# Side-chain substitutions in a minibinder for a bacterial PUA-like domain

The target is a bacterial protein containing the RNA-binding PUA-like domain of rRNA small subunit methyltransferase F.

Target sequence: MLGYLLERFGIAPSNFNGYEMLETGKSWWLLRKSSHLERTSGFKVFACGMKAFQKVGQFIKPTTRLMQLFGREATRAVMEITGEELRSLAKGEGIPCNLQVENGYVLLRMYGRYDLGLGLLIGGRVQLQIRKTDLQQISIEP

Starting minibinder: MARRRRRRVRIKKTSPLFPEPPPVVQEFIVDVPDELGVSDEELEEIAADLLGALRDRIRRRRR

Backbone model:
């Protein structure tokens, strides 16, 4: 999981010092690194912490919240977008993307500081990969 | 012996990421066998500890 964040986005694994990653269900959860996790021995654990990755079909995808919290640390595959471009994406339209990276996820950023979540780059165009509810709830000001 | 009974415990921590929604949601959802004798207070303590790691990251992101 962390290897992907480093290779694709340049997010150093050291940003996750102090955390554990727990796999349960089709998801991976980020929680405090603590010996107190042993106190859950004998429990059936369905969720613990913040969902950080989720299996979607045959792919493993970083969650929107993971990218909103740790995307500031990204040095690669970051696509700056305008408000007009965001409106186009929200309508389901692709936008052109000139990033020099392989096809795959890119991090959408506004005003150089607001990391919104993921887009999917295929063939020089990016489509939105943020749920409408996660996007509609964001209040962004310059 | 009788099959052990379990109670499902759901603890949800919601932390604002922006001045308005959407918040960061952290969850602790477990089935706890009754025979372990774990109190609700103990479960709240465990959850508070395990869900505590993102506090500083959330605060920095809000700035």
């Amino acid at each position: 999981m962390l290897g992907y964040l480093l290779e694709r986005f340049g997010i150093a694994p050291s940003n996750f010092n102090g955390y554990e990653m727990l796999e349960t269900g089709k998801s991976w959860w980020l929680l405090r690194k603590s010996s107190h996790l042993e106190r859950t021995s004998g429990f059936k654990v369905f969720a613990c912490g913040m969902k950080a990755f989720q299996k979607v079909g045959q792919f493993i995808k970083p969650t929107t919240r993971l990218m909103q919290l740790f995307g500031r640390e990204a040095t690669r595959a970051v696509m700056e977008i305008t408000g007009e471009e965001l409106r186009s994406l929200a309508k389901g339209e692709g936008i052109p993307c000139n990033l020099q990276v392989e096809n795959g996820y890119v991090l959408l950023r506004m005003y150089g500081r607001y990391d919104l979540g993921l887009g999917l780059l295929i063939g020089g165009r990016v489509q939105l990969q943020i749920r409408k509810t996660d996007l509609q709830q964001i209040s962004i000001e310059p | 012996m009788a099959r052990r009974r379990r109670r499902r415990v759901r603890i949800k921590k919601t932390s604002p990421l922006f001045p308005e929604p959407p918040p960061v949601v952290q969850e602790f959802i477990v089935d706890v066998p009754d025979e372990l004798g774990v109190s609700d207070e103990e479960l709240e303590e465990i959850a508070a500890d395990l869900l505590g790691a993102l506090r500083d990251r959330i605060r920095r992101r809000r700035r």

All structures and outcomes described here were predicted by computer, and none was measured in an experiment.

## 1. Leu36→Asp and Arg61→Lys

The binder's loop residue Leu36 lay against target Gly42 and Phe43, while its helical Arg61 touched target Leu69 and hydrogen-bonded to the Gln68 backbone, near the like-charged Arg72. With Leu36→Asp and Arg61→Lys, the variant was expected to bind about as well as the start, which remained the running best. Asp36 formed a salt bridge with target Arg39, and Lys61 with target Asp115, perhaps just offsetting the contacts surrendered.

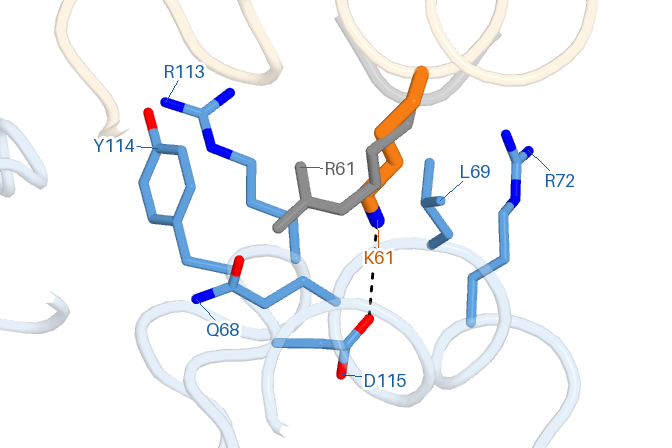
Arg61→Lys near target Gln68, Leu69, Arg72 and Asp115, with the old side chain gray, the new one orange and target residues blue. These views use one predicted model apiece and draw its polar contacts as dashes; only those that persist from model to model count as bonds in the text.

## 2. Asp31→Phe

Asp31, on the binder's second strand, paired its backbone with target Lys44 and touched Phe46. Asp31→Phe was expected to give a weaker binder and was dropped. The backbone bond survived and the ring met both target residues, but binder Arg8 lost its contact with target Phe46. A ring here may displace a useful neighbor.

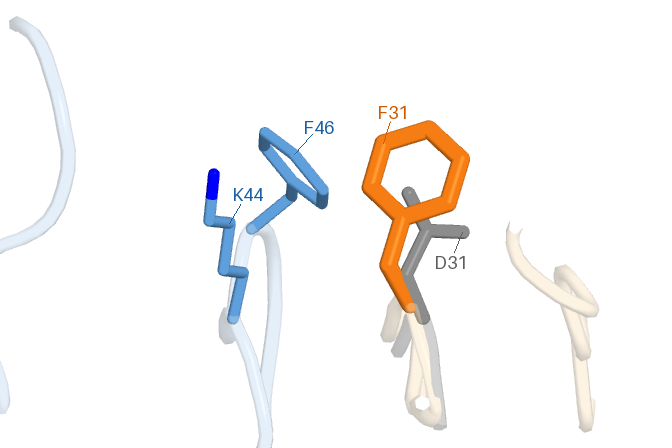
Asp31→Phe beside target Lys44 and Phe46.

## 3. Pro33→Phe

Pro33 ended the same binder strand, resting against target Phe43. The Pro33→Phe variant was expected to be a weaker binder than the running best and was discarded. It could not be placed reliably on the target, so no contacts explain the result. Proline's compact, rigid ring may help shape the turn out of the strand.

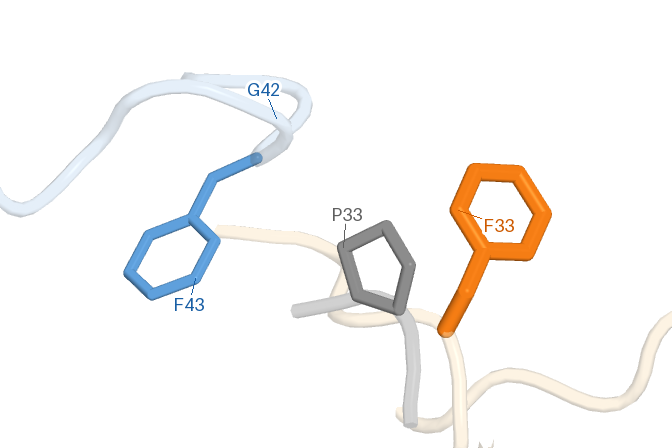
Pro33→Phe with target Gly42 and Phe43.

## 4. Pro22→Thr

In a binder loop, Pro22 contacted target Arg65, Gln137 and Ile138. Pro22→Thr left predicted binding essentially unchanged and was not kept. Threonine only grazed those three residues, suggesting that close packing here contributed little.

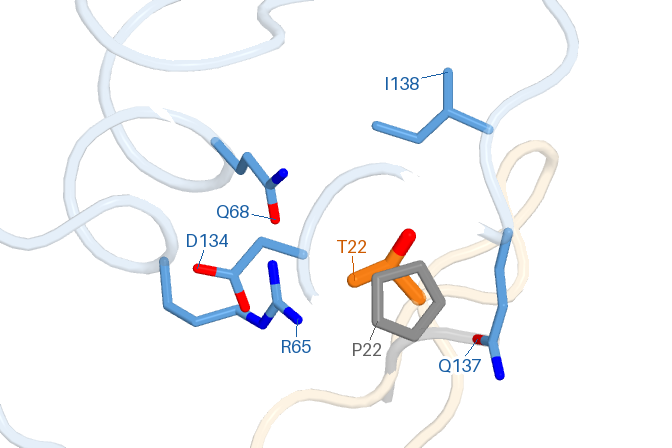
Pro22→Thr near target Arg65, Gln137 and Ile138.

## 5. Ile46→Val

Ile46, in the binder's helix, leaned against target Arg39. After Ile46→Val, the design was expected to be neither a stronger nor a weaker binder, so the start stayed the running best. Valine still reached the arginine, and isoleucine's extra carbon appeared dispensable.

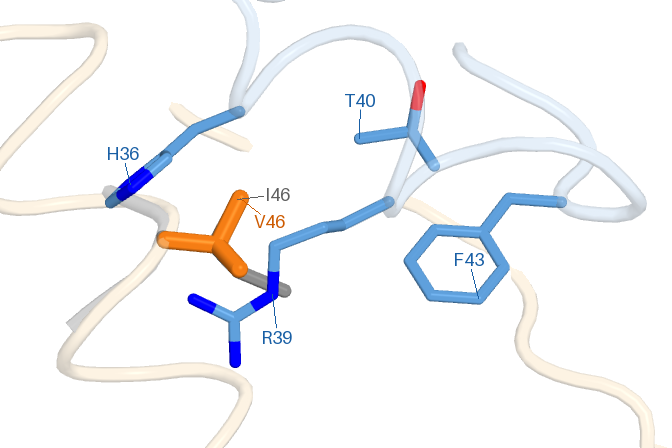
Ile46→Val among target His36, Arg39, Thr40 and Phe43.

## 6. Phe28→Lys and Ala53→Ser

The binder's strand residue Phe28 nestled against target Thr40, Phe43 and Cys48. Its helical Ala53 touched target Tyr19 and Arg32, with a backbone hydrogen bond to the tyrosine. Combining Phe28→Lys with Ala53→Ser was expected to produce a much weaker binder, and both were rejected. No dependable arrangement of the complex emerged. Putting a charge into a largely nonpolar site is a plausible cause, but the serine's share could not be separated.

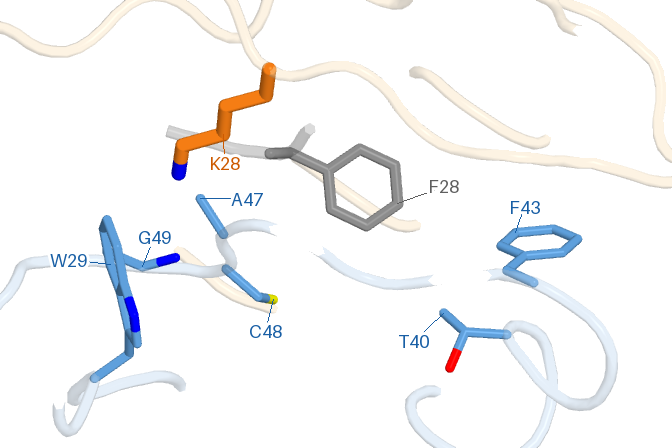
Phe28→Lys near target Thr40, Phe43 and Cys48, with the variant superimposed on the earlier design's pose.

## 7. Arg6→Glu and Leu54→Ile

Arg6, on the binder's first strand, just brushed target Lys44, and its helical Leu54 sat against target Tyr19, Met50 and Phe70. The variant carrying Arg6→Glu and Leu54→Ile was expected to be a much stronger binder and became the running best.

Glu6 made no lasting target contact. Ile54 kept target Tyr19 and Met50 while exchanging Phe70 for Leu30 and Leu69, and binder Asp56 gained a salt bridge with target Arg32. Removing a positive charge near the lysine may have helped, as may a better hydrophobic fit, but neither substitution was tried alone.

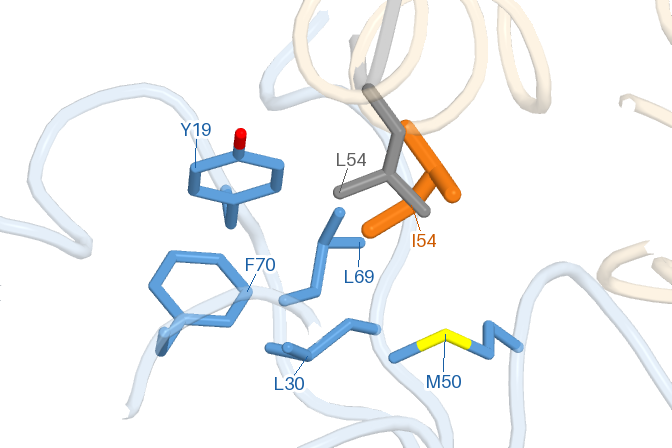
Leu54→Ile among target Tyr19, Leu30, Met50, Leu69 and Phe70.

## 8. Val25→Leu and Asp31→His

On the binder's second strand, Val25 skimmed target Gly49 and Met50, while Asp31 paired with the target Lys44 backbone and touched Phe46. Val25→Leu with Asp31→His was expected to make a weaker binder, so neither was retained. Leu25 reached target Met50 and Arg65, and His31 preserved the aspartate's contacts. As with Phe31, however, binder Arg8 left target Phe46. This again hinted that a ring fits poorly, although the leucine may also have contributed.

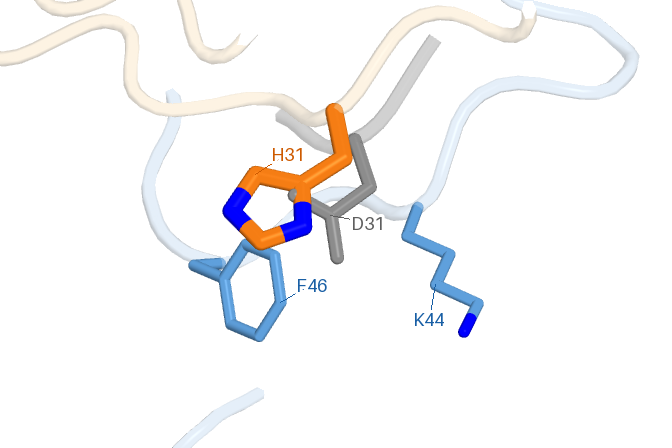
Asp31→His beside target Lys44 and Phe46.

## 9. Pro21→Asn

The binder's loop residue Pro21 had only glancing contact with target Gln137. With Pro21→Asn, the design was expected to be a stronger binder and took over as the running best. Asn21 settled against target Ile138. Elsewhere, the binder's Pro23 backbone regained a hydrogen bond to target Arg65, and its Leu17 reached target Leu69, though Gln26 and Ile54 lost some packing. Releasing proline's constraint may have let the loop lie more comfortably.

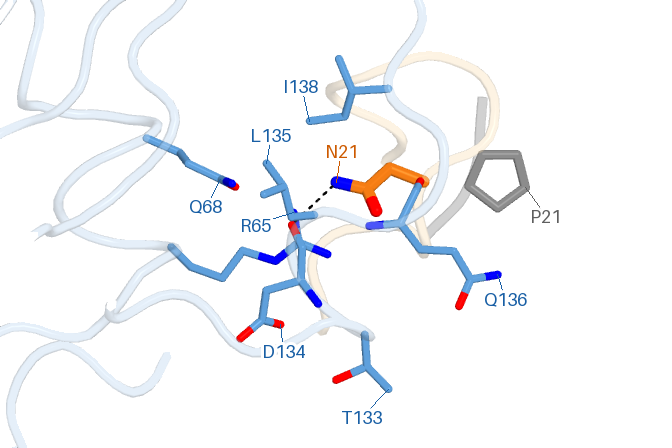
Pro21→Asn near target Arg65, Asp134 and Ile138.

## 10. Asn21→Tyr and Asp49→Gln

Binder Asn21 touched target Ile138. In the binder's helix, Asp49 formed a salt bridge with target Arg32 and hydrogen bonds with Ser34 and His36. Asn21→Tyr together with Asp49→Gln was expected to bind much like the running best, which stayed in place. Tyr21 kept target Ile138, added Gln68 and hydrogen-bonded to the Asp115 backbone. Gln49 lost the salt bridge and both of those hydrogen bonds, so a gain and a loss may have cancelled.

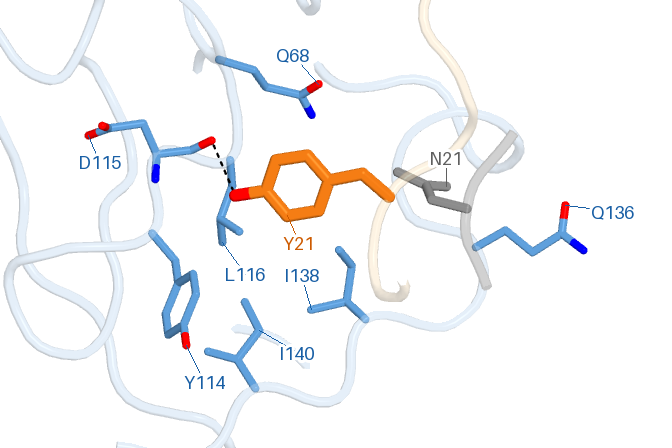
Asn21→Tyr near target Gln68, Asp115 and Ile138.

## 11. Leu17→Gln and Leu50→Tyr

Leu17, in a binder loop, contacted target Gln68 and Leu69. The binder's helical Leu50 was surrounded by target Leu31, His36, Leu37 and Cys48, and bonded backbone to backbone with Arg32. A much weaker binder was expected from Leu17→Gln plus Leu50→Tyr, and the pair was dropped.

Gln17 left both partners and only grazed target Gln137. Tyr50 kept most contacts and hydrogen-bonded to target Thr40, but lost Leu37. Either the loop's lost hydrophobic contact or a bulky, polar ring in a leucine-sized pocket could account for the result.

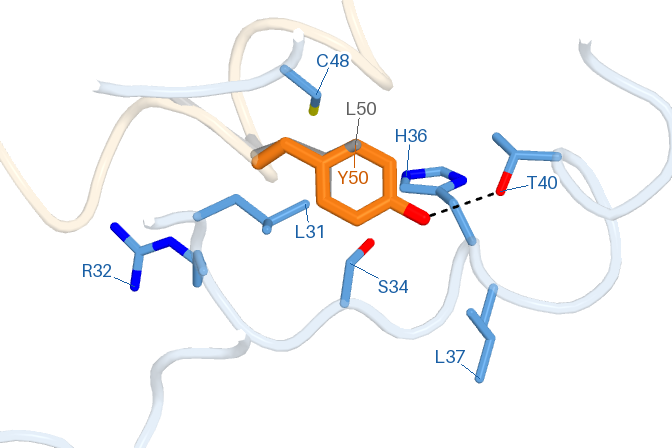
Leu50→Tyr among target Leu31, His36, Leu37, Thr40 and Cys48.

## 12. Val25→Thr

Binder Val25 made only slight contact with target Gly49 and Met50. Val25→Thr made no real difference to predicted binding and was not carried forward. The similarly shaped threonine remained just as peripheral, which probably explains why its hydroxyl was tolerated.

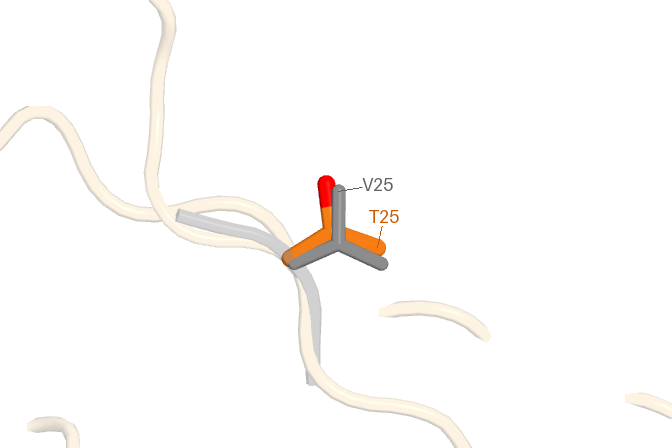
Val25→Thr, with no target residue close enough to be drawn.

## 13. Leu43→Gly

Leu43, in the binder's helix, was one of several nonpolar residues around target Phe43. The Leu43→Gly variant was expected to be a weaker binder and was set aside. Glycine had no persistent target contact, and binder Pro33 also lost touch with the phenylalanine. The substitution probably thinned this hydrophobic cluster and may have loosened the helix.

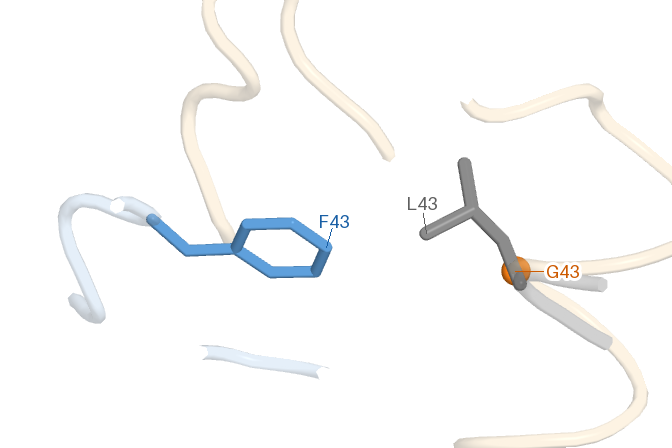
Binder Leu43→Gly beside target Phe43.

## 14. Arg57→Tyr

The binder's helical Arg57 lay along target Leu69 and Phe70, hydrogen-bonded to the Leu69 backbone and formed a salt bridge with Glu73. Arg57→Tyr was expected to yield a weaker binder, leaving the running best unchanged. Tyrosine kept only the Phe70 contact. The site seems to suit arginine's combination of a long nonpolar stem and a charged, hydrogen-bonding tip.

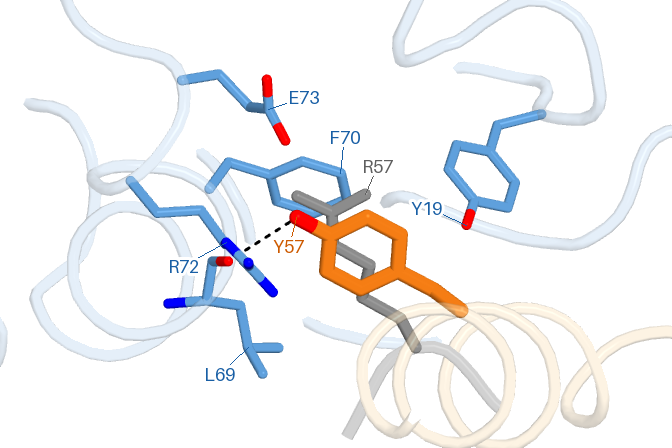
Arg57→Tyr near target Leu69, Phe70 and Glu73.

## 15. Glu20→Ala

Glu20, in a binder loop, lightly brushed target Gln137 and Ser139. The Glu20→Ala variant was expected to be a stronger binder and became the running best. Alanine fitted against target Gln137, while binder Gln26 and Ile54 recovered contacts with target Met50 and Leu30, respectively. Those two also returned with Val25→Thr, without benefit, so the likelier reason was that a small methyl group sat here more easily than an unpaired charge.

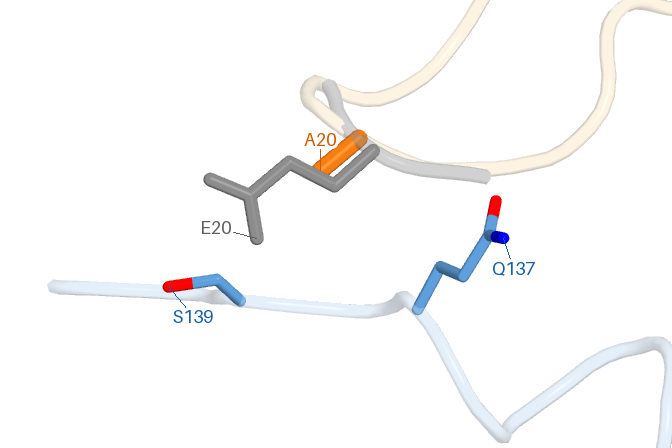
Glu20→Ala beside target Gln137 and Ser139.

## 16. Gln26→Asn

Gln26, on the binder's second strand, touched target Gly49 and Met50. Shortened by Gln26→Asn, the design was expected to be a weaker binder, and glutamine was retained. Asparagine reached only Gly49, and the binder's Asn21 and Pro23 lost their links to target Ile138 and Arg65. Because the Met50 contact had come and gone in earlier variants, disturbance of the neighboring loop may have mattered as well.

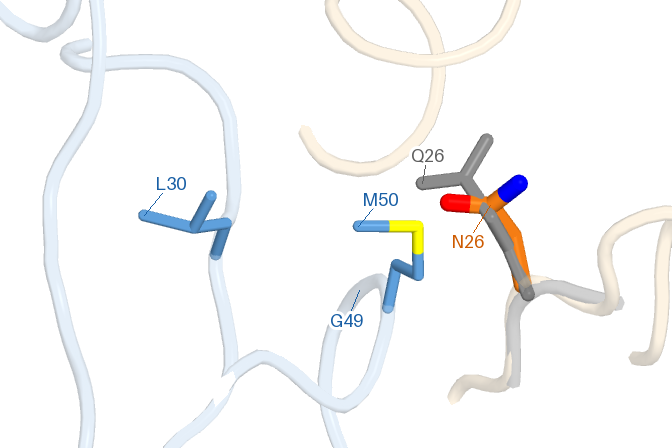
Gln26→Asn near target Leu30, Gly49 and Met50.

## What this target wants from a binder

The best design overall was variant 15, which carried Arg6→Glu, Glu20→Ala, Pro21→Asn and Leu54→Ile and was expected to be a much stronger binder than the start.

Final sequence: MARRRERRVRIKKTSPLFPANPPVVQEFIVDVPDELGVSDEELEEIAADLLGAIRDRIRRRRR

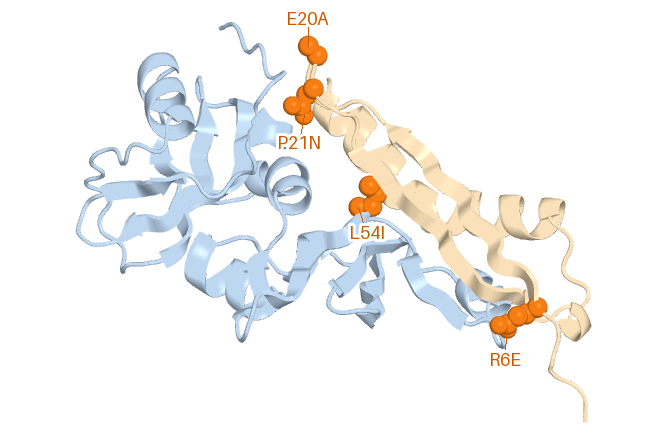
The final complex, with the target pale blue, the binder pale orange and side chains that differ from the start as orange spheres.

In this confidently predicted interface, the binder's Glu27, Ile29 and Asp31 paired their backbones with the target stretch from Lys44 to Gly49. Around that strand, the predictions favored nonpolar binder side chains: Pro33 and Leu43 against target Phe43, Phe28 by target Cys48, Leu50 by target Leu31 and Leu37, Ile54 by target Tyr19 and Met50, and Leu17 by target Leu69. The last four were changed only in paired substitutions, so their individual importance remained uncertain.

Among polar binder residues, the predictions favored Arg57 opposite target Glu73 and the longer glutamine at position 26. In the final model, binder Glu6 also formed a salt bridge with target Lys44, as did Asp49 and Asp56 with target Arg32. The loop did best with a small Ala20 and with Asn21, which hydrogen-bonded to target Arg65 and the Asp134 backbone. Binder positions 22 and 25 tolerated threonine, and 46 tolerated valine.

The predictions argued against rings at binder position 31, phenylalanine at 33, glycine at 43 and tyrosine at 57. More tentatively, they discouraged charged or polar replacements for the binder's hydrophobic anchors at 17, 28 and 50.